# Exploring a nanobody's interface with a ferredoxin

The target is a ferredoxin from Betaproteobacteria: MKTEFDCQQCGACCAYFRVSFYWGEADDAPGGTVPVALTESVTPLRRCMQGTNSKQPRCVALGGQIGQQVACGIYAHRSTTCQELMPGDEKCLKARRHHGLPA

The starting nanobody, numbered sequentially rather than by an antibody scheme: QVQLQESGGGLVQAGGSLRLSCAASGNTASIEAYGWYRQAPGKEREFVAGIWRGGTKFADSVKGRFTISRDNAKNTVYLQMNSLKPEDTAVYYCAADSLRRDYLYWGQGTQVTVSS

Co-folded model of the target and the binder:
Amino acid sequence: MKTEFDCQQCGACCAYFRVSFYWGEADDAPGGTVPVALTESVTPLRRCMQGTNSKQPRCVALGGQIGQQVACGIYAHRSTTCQELMPGDEKCLKARRHHGLPA
Amino acid sequence: QVQLQESGGGLVQAGGSLRLSCAASGNTASIEAYGWYRQAPGKEREFVAGIWRGGTKFADSVKGRFTISRDNAKNTVYLQMNSLKPEDTAVYYCAADSLRRDYLYWGQGTQVTVSS
């Protein structure tokens, strides 16, 4: 049975995974879109969104309350890591279960 | 399940050039980026250069002297090292990066020695 998920009433994945991407997706590199000021270095080749490399992860760009009303403050500039995560995917459901949301 | 084999190392005089190769084999479909690292005796391994579909990156110490390229048909990455200095002497390691696995695959290394 397929359940439709509304990411603007969820936010679980933005507060569960270390949101990592390659350095070239940040806006200090040619063609990058992710505001580099909202990221931190993980390795020479990888950056992550600030707040997500933590025991209690939460992306710095996520506003609102998990499971209620949320928004990404940089939605149009998200890394491919975020763009490739679809509602209902295994990663989506794993993050929702972690936050006690219906999955 | 990814194997990396470096080649092209050797002895070269300062000011010279050398081209390293890194041949990848196995399940390479998940690899999105490659990097070169180096380690001199008694020092920690340091980043040298990286290549990804979105571009290249270099350590400050090699910018303008080294270039990196990729031949997708051969699953091979090259490091072109020009204007070599004695401080470039190190074992050079190829690394393959997969965000899906959150770890690096490493080659066994190739020695580069730059004499003055």

All structures and binding effects here come from computer predictions, not experiments.

## 1. S98->G

S98->G is expected to hurt badly. In the starting design, our first reference, this CDR3 serine makes a backbone-mediated hydrogen bond with target R46. Glycine may leave the loop too flexible, but the variant has no reliable docked structure in which to check.

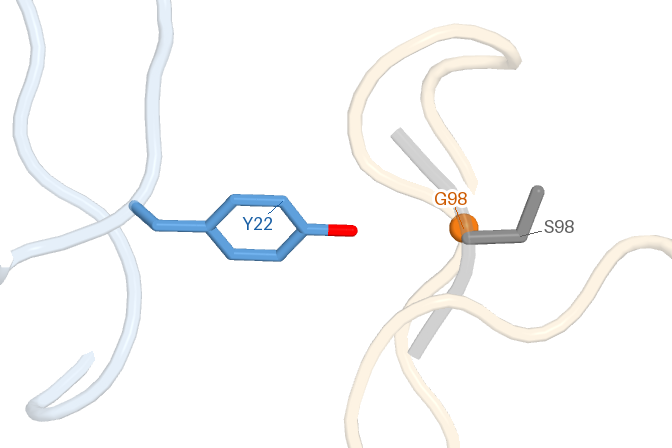
S98->G near target Y22, with the old side chain in gray, the new one in orange and target residues in blue. Here and below, any dashes link polar atoms that lie close in one sampled model; the description keeps to bonds found in a majority of the models.

## 2. D97->G

The predicted effect of D97->G is strongly negative. This CDR3 aspartate rests against target Y22, hydrogen-bonds to it, partly through backbone, and forms a salt bridge with target R46. Glycine offers neither charge nor a packing surface, which plausibly explains why the nanobody no longer settles into a convincing position.

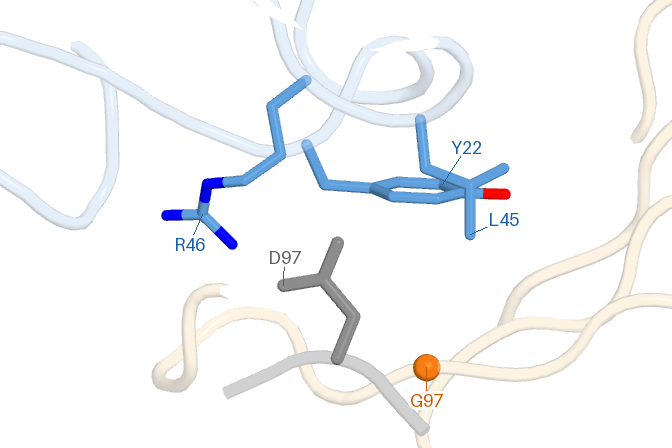
D97->G with target Y22, L45 and R46.

## 3. A33->V + D97->V

A33->V + D97->V is a much poorer predicted binder. Like D97, the small A33 in CDR1 lies against target Y22. Valine adds branching there and, at 97, removes the charge that pairs with target R46. Either could be damaging, and the modelled complex is too uncertain to say which.

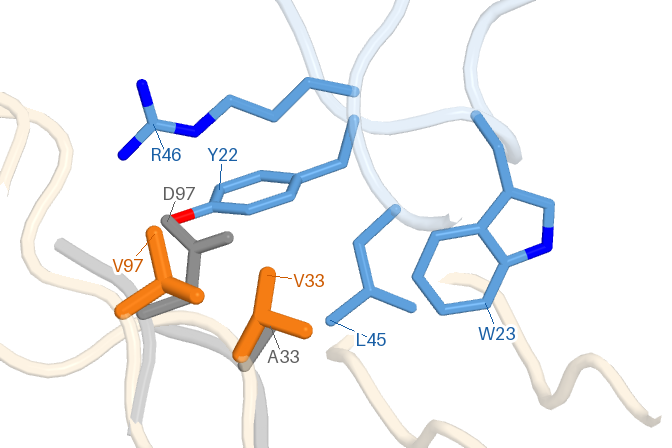
A33->V + D97->V laid onto the reference pose, with target Y22, W23, L45 and R46.

## 4. D97->S + L99->M

Together, D97->S + L99->M are expected to hurt severely. L99, in CDR3, nestles against the target's S20–Y22 strand and R46, with a backbone hydrogen bond to Y22. Methionine is similarly hydrophobic but more flexible, while serine cannot reproduce D97's salt bridge. No dependable arrangement emerges, and the lost charge leaves methionine untested on its own merits.

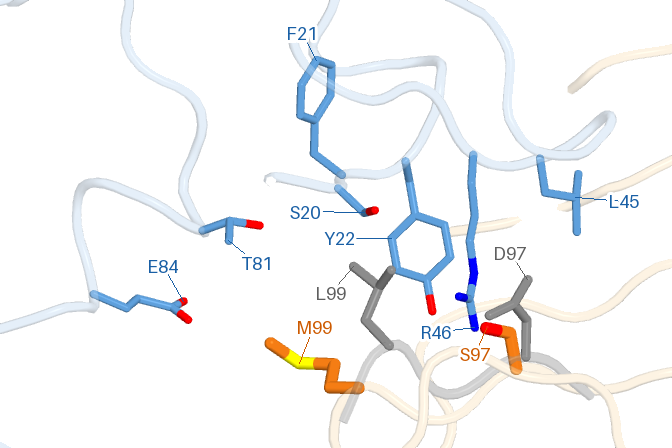
D97->S + L99->M overlaid on the reference pose, near target S20, F21, Y22 and R46.

## 5. G50->K

G50->K has a large negative predicted effect. This CDR2 glycine only grazes target W23 and L45, and with lysine the nanobody cannot be placed confidently. A long, charged side chain probably fits poorly beside those hydrophobic residues.

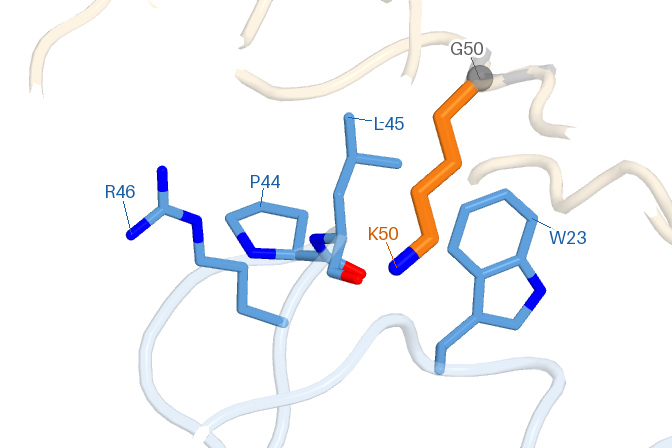
G50->K superimposed on the reference pose, with target W23, P44, L45 and R46.

## 6. S98->G + Y103->L

S98->G + Y103->L is a better predicted binder. G98 gives up the serine's bond to target R46 and just brushes that residue and Y22. At CDR3 position 103, where tyrosine hardly reached R46, leucine now makes a backbone hydrogen bond with it. Binder E32 loses its hydrogen bond to target Y22.

S98->G alone fared badly, so Y103->L makes the difference when glycine is present, perhaps by letting the loop settle differently around R46. Whether leucine would help with S98 retained is untested. Both replacements enter the reference.

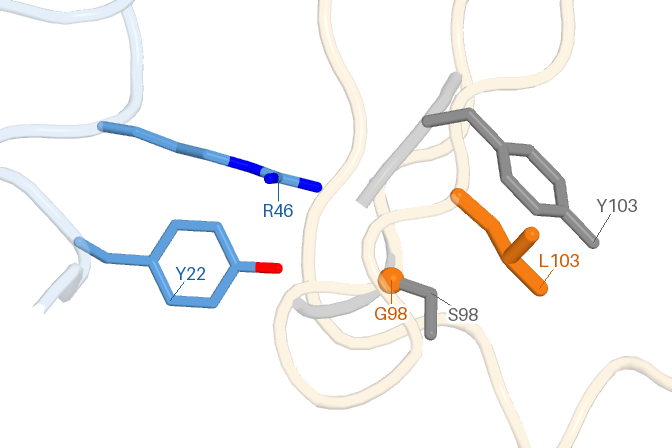
S98->G + Y103->L beside target Y22 and R46.

## 7. D102->N

D102->N is expected to hurt greatly. In the reference, this CDR3 aspartate joins D97 in pairing with target R46. Asparagine is nearly the same shape but neutral, so the loss of a credible docked structure suggests that the charge matters.

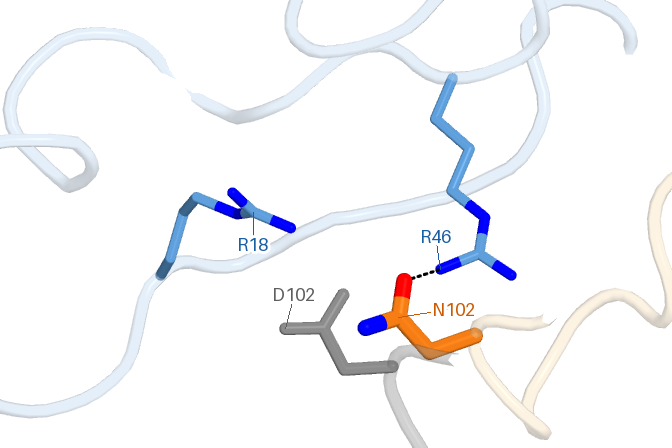
D102->N with target R18 and R46.

## 8. L99->P

With L99->P, the predicted effect is sharply negative, and the nanobody's placement becomes uncertain. Proline lacks leucine's reach toward target S20, F21, Y22 and R46. It also restricts the backbone and has no amide hydrogen, which could disrupt the bond to Y22.

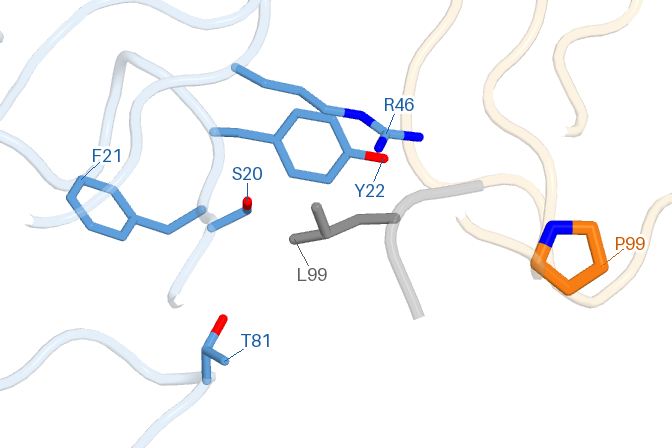
L99->P laid onto the reference pose, near target S20, F21, Y22 and R46.

## 9. L99->F + L103->D

L99->F + L103->D makes a far poorer predicted binder. The nanobody shifts: F99 leaves leucine's site for target F17 and K91, and its backbone bonds to that of target R18. D103 trades the backbone bond with R46 for one with R18, which also engages binder D97 and G98.

Meanwhile, binder E32 and A33 come off target Y22, and binder W52 loses target W23 while gaining L45. The new contacts appear to be a poor substitute for that aromatic patch, though either replacement could have caused the move.

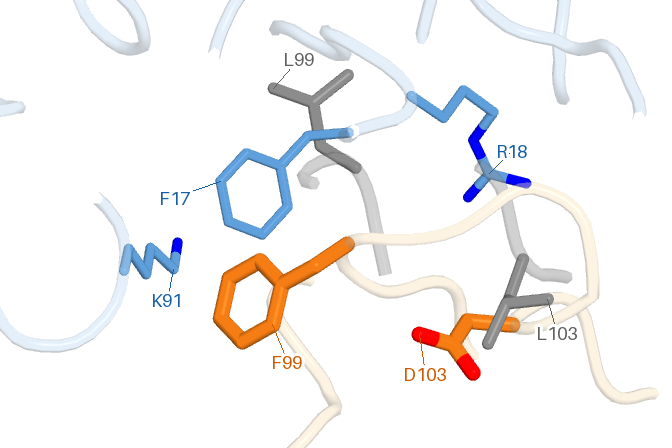
L99->F + L103->D with target F17, R18 and K91, the reference binder laid onto the new pose.

## 10. E32->D + K57->R

E32->D + K57->R is expected to hurt. The shorter D32 still lies against target Y22. In CDR2, R57 preserves lysine's packing on target W23 and its hydrogen bond to the P44 backbone, but sits near target R47, another positive charge. Binder Y37 also loses contact with P44, and L103 its bond to R46. Repulsion may contribute, although neither replacement is isolated.

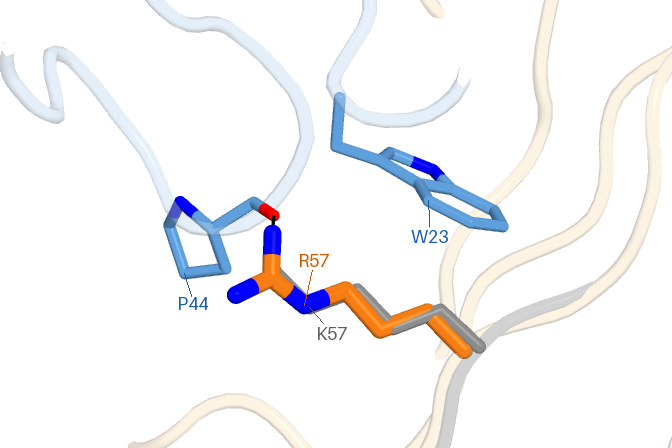
K57->R with target W23 and P44.

## 11. E32->W + I51->M

The predicted effect of E32->W + I51->M is heavily negative, with no trustworthy complex to inspect. E32 in CDR1 leans on target Y22, where tryptophan may be too bulky. I51 in CDR2 has little contact with target W23, but methionine could disturb the nanobody's own packing. Both explanations remain guesses.

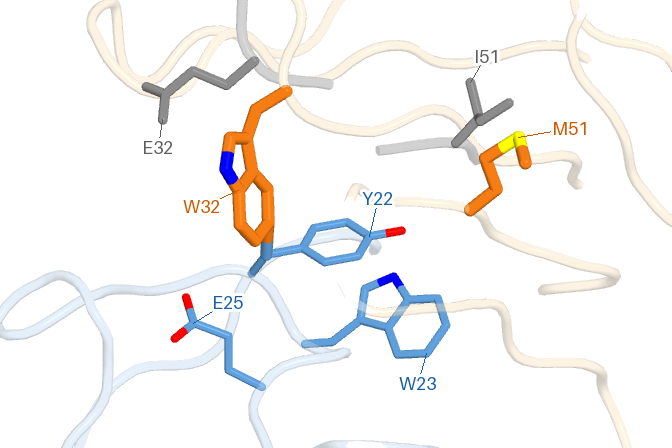
E32->W + I51->M near target Y22, W23 and E25.

## 12. G98->D + D102->E

G98->D + D102->E yields a poorer predicted binder. D98 stays as marginal to target Y22 and R46 as glycine was, while the longer E102 pairs with target R18 instead of R46. Binder D97 loses a hydrogen bond to Y22, and L103 its bond to R46. Where an acid sits seems to matter more than how much negative charge the loop carries.

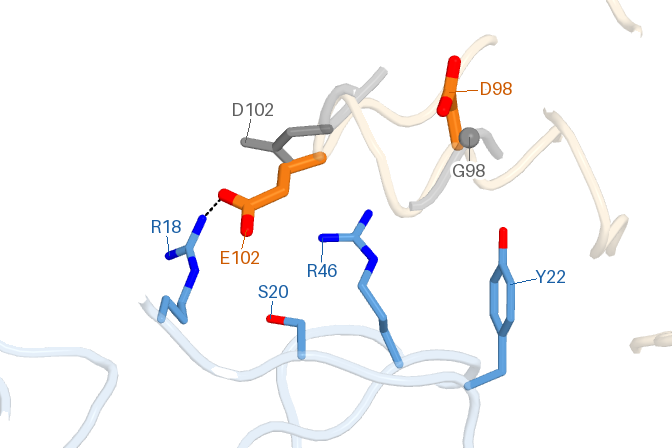
G98->D + D102->E with target R18, S20, Y22 and R46.

## 13. G55->V

G55->V is expected to help. Glycine at this CDR2 position scarcely meets target W23, whereas valine packs against it, alongside binder W52 and K57. Covering more of the tryptophan with a compact hydrophobic group is the likely benefit, since no other contact changes. V55 joins G98 and L103 in the reference.

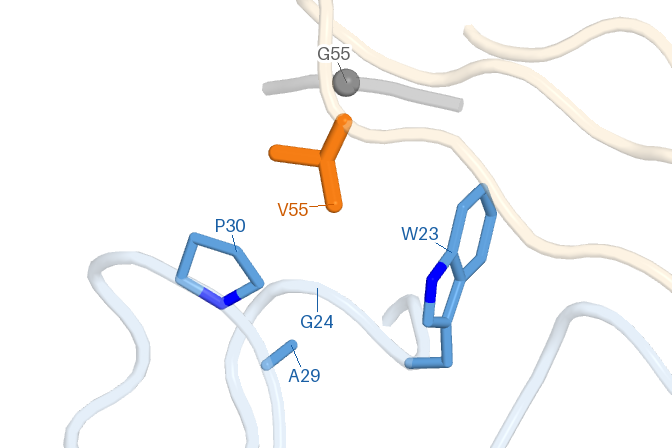
G55->V beside target W23, G24, A29 and P30.

## 14. I51->V + D97->Y

For I51->V + D97->Y, the predicted effect is negative. V51 remains peripheral to target W23. Y97 packs against target Y22 and L45 but forfeits aspartate's hydrogen bonds and salt bridge. Binder K57 gains packing on target P44 and G98 a backbone bond to Y22, yet L99 loses its packing along target S20–Y22. The large ring may be displacing the loop.

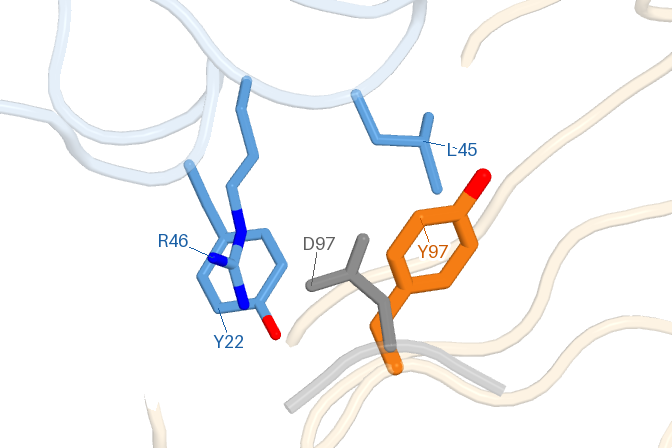
D97->Y with target Y22, L45 and R46.

## 15. D97->Y

D97->Y alone is also expected to hurt, so tyrosine needs no help from I51->V to cause a decline. Again it lies against target Y22 and L45 in place of aspartate's polar contacts. Binder G98 bonds to Y22 and D102 gains a salt bridge with target R18, but L99 loses its packing on S20 and F21 and its bond to Y22. The aromatic contact apparently cannot repay those losses.

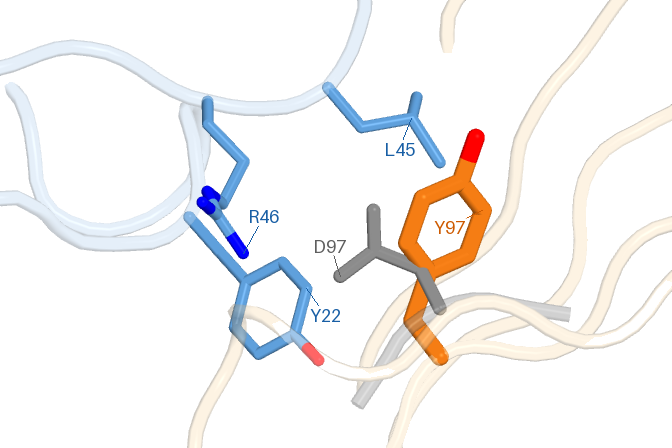
D97->Y alone, near target Y22, L45 and R46.

## 16. D97->E

D97->E gives a poorer predicted binder. Glutamate keeps the salt bridge with target R46 and packs on L45, but gives up the packing and hydrogen bonds with Y22. Binder L103 also loses its bond to R46. Charge alone seems insufficient: aspartate's shorter reach probably lets it serve Y22 and R46 together.

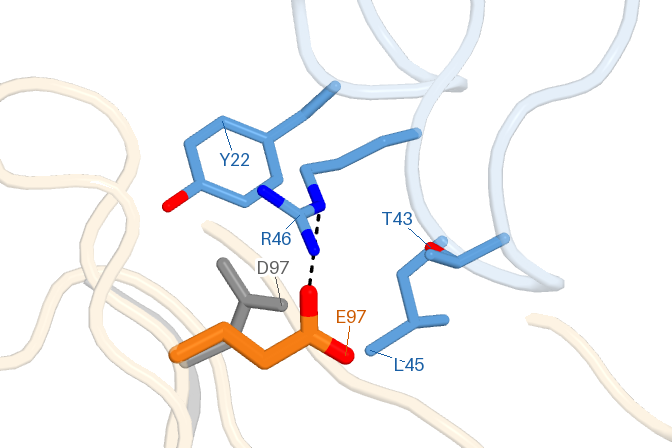
D97->E with target Y22, T43, L45 and R46.

## What this target wants from a binder

The best design is variant 13, carrying G55->V + S98->G + Y103->L: QVQLQESGGGLVQAGGSLRLSCAASGNTASIEAYGWYRQAPGKEREFVAGIWRGVTKFADSVKGRFTISRDNAKNTVYLQMNSLKPEDTAVYYCAADGLRRDLLYWGQGTQVTVSS

It is a much better predicted binder than the start, although confidence in its modelled interface is only moderate.

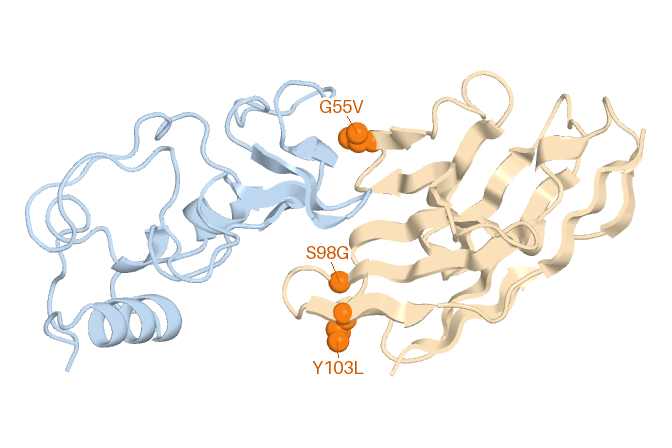
The final complex, with the target in pale blue, the binder in pale orange and side chains that differ from the start as orange spheres.

The predictions favor a CDR3 fitted closely around target Y22 and R46. That means aspartate at binder position 97 to engage both, aspartate at 102 to pair with R46, and leucine at 99 against the S20–Y22 strand. L103 adds a backbone bond to R46, and G98 is favored only in its company.

Around target W23, they favor hydrophobic cover from binder W52 and V55, with K57 also reaching the P44 backbone. Binder E32 and A33 flank target Y22, framework residues Y37 and F47 cover the target's P44–L45 loop, and binder R100 pairs with target E84. Of these, only position 55 was tested individually.

The models argue against neutralizing or lengthening the CDR3 aspartates, proline at 99, lysine at 50, and trading the grip on target Y22 and R46 for contacts with R18.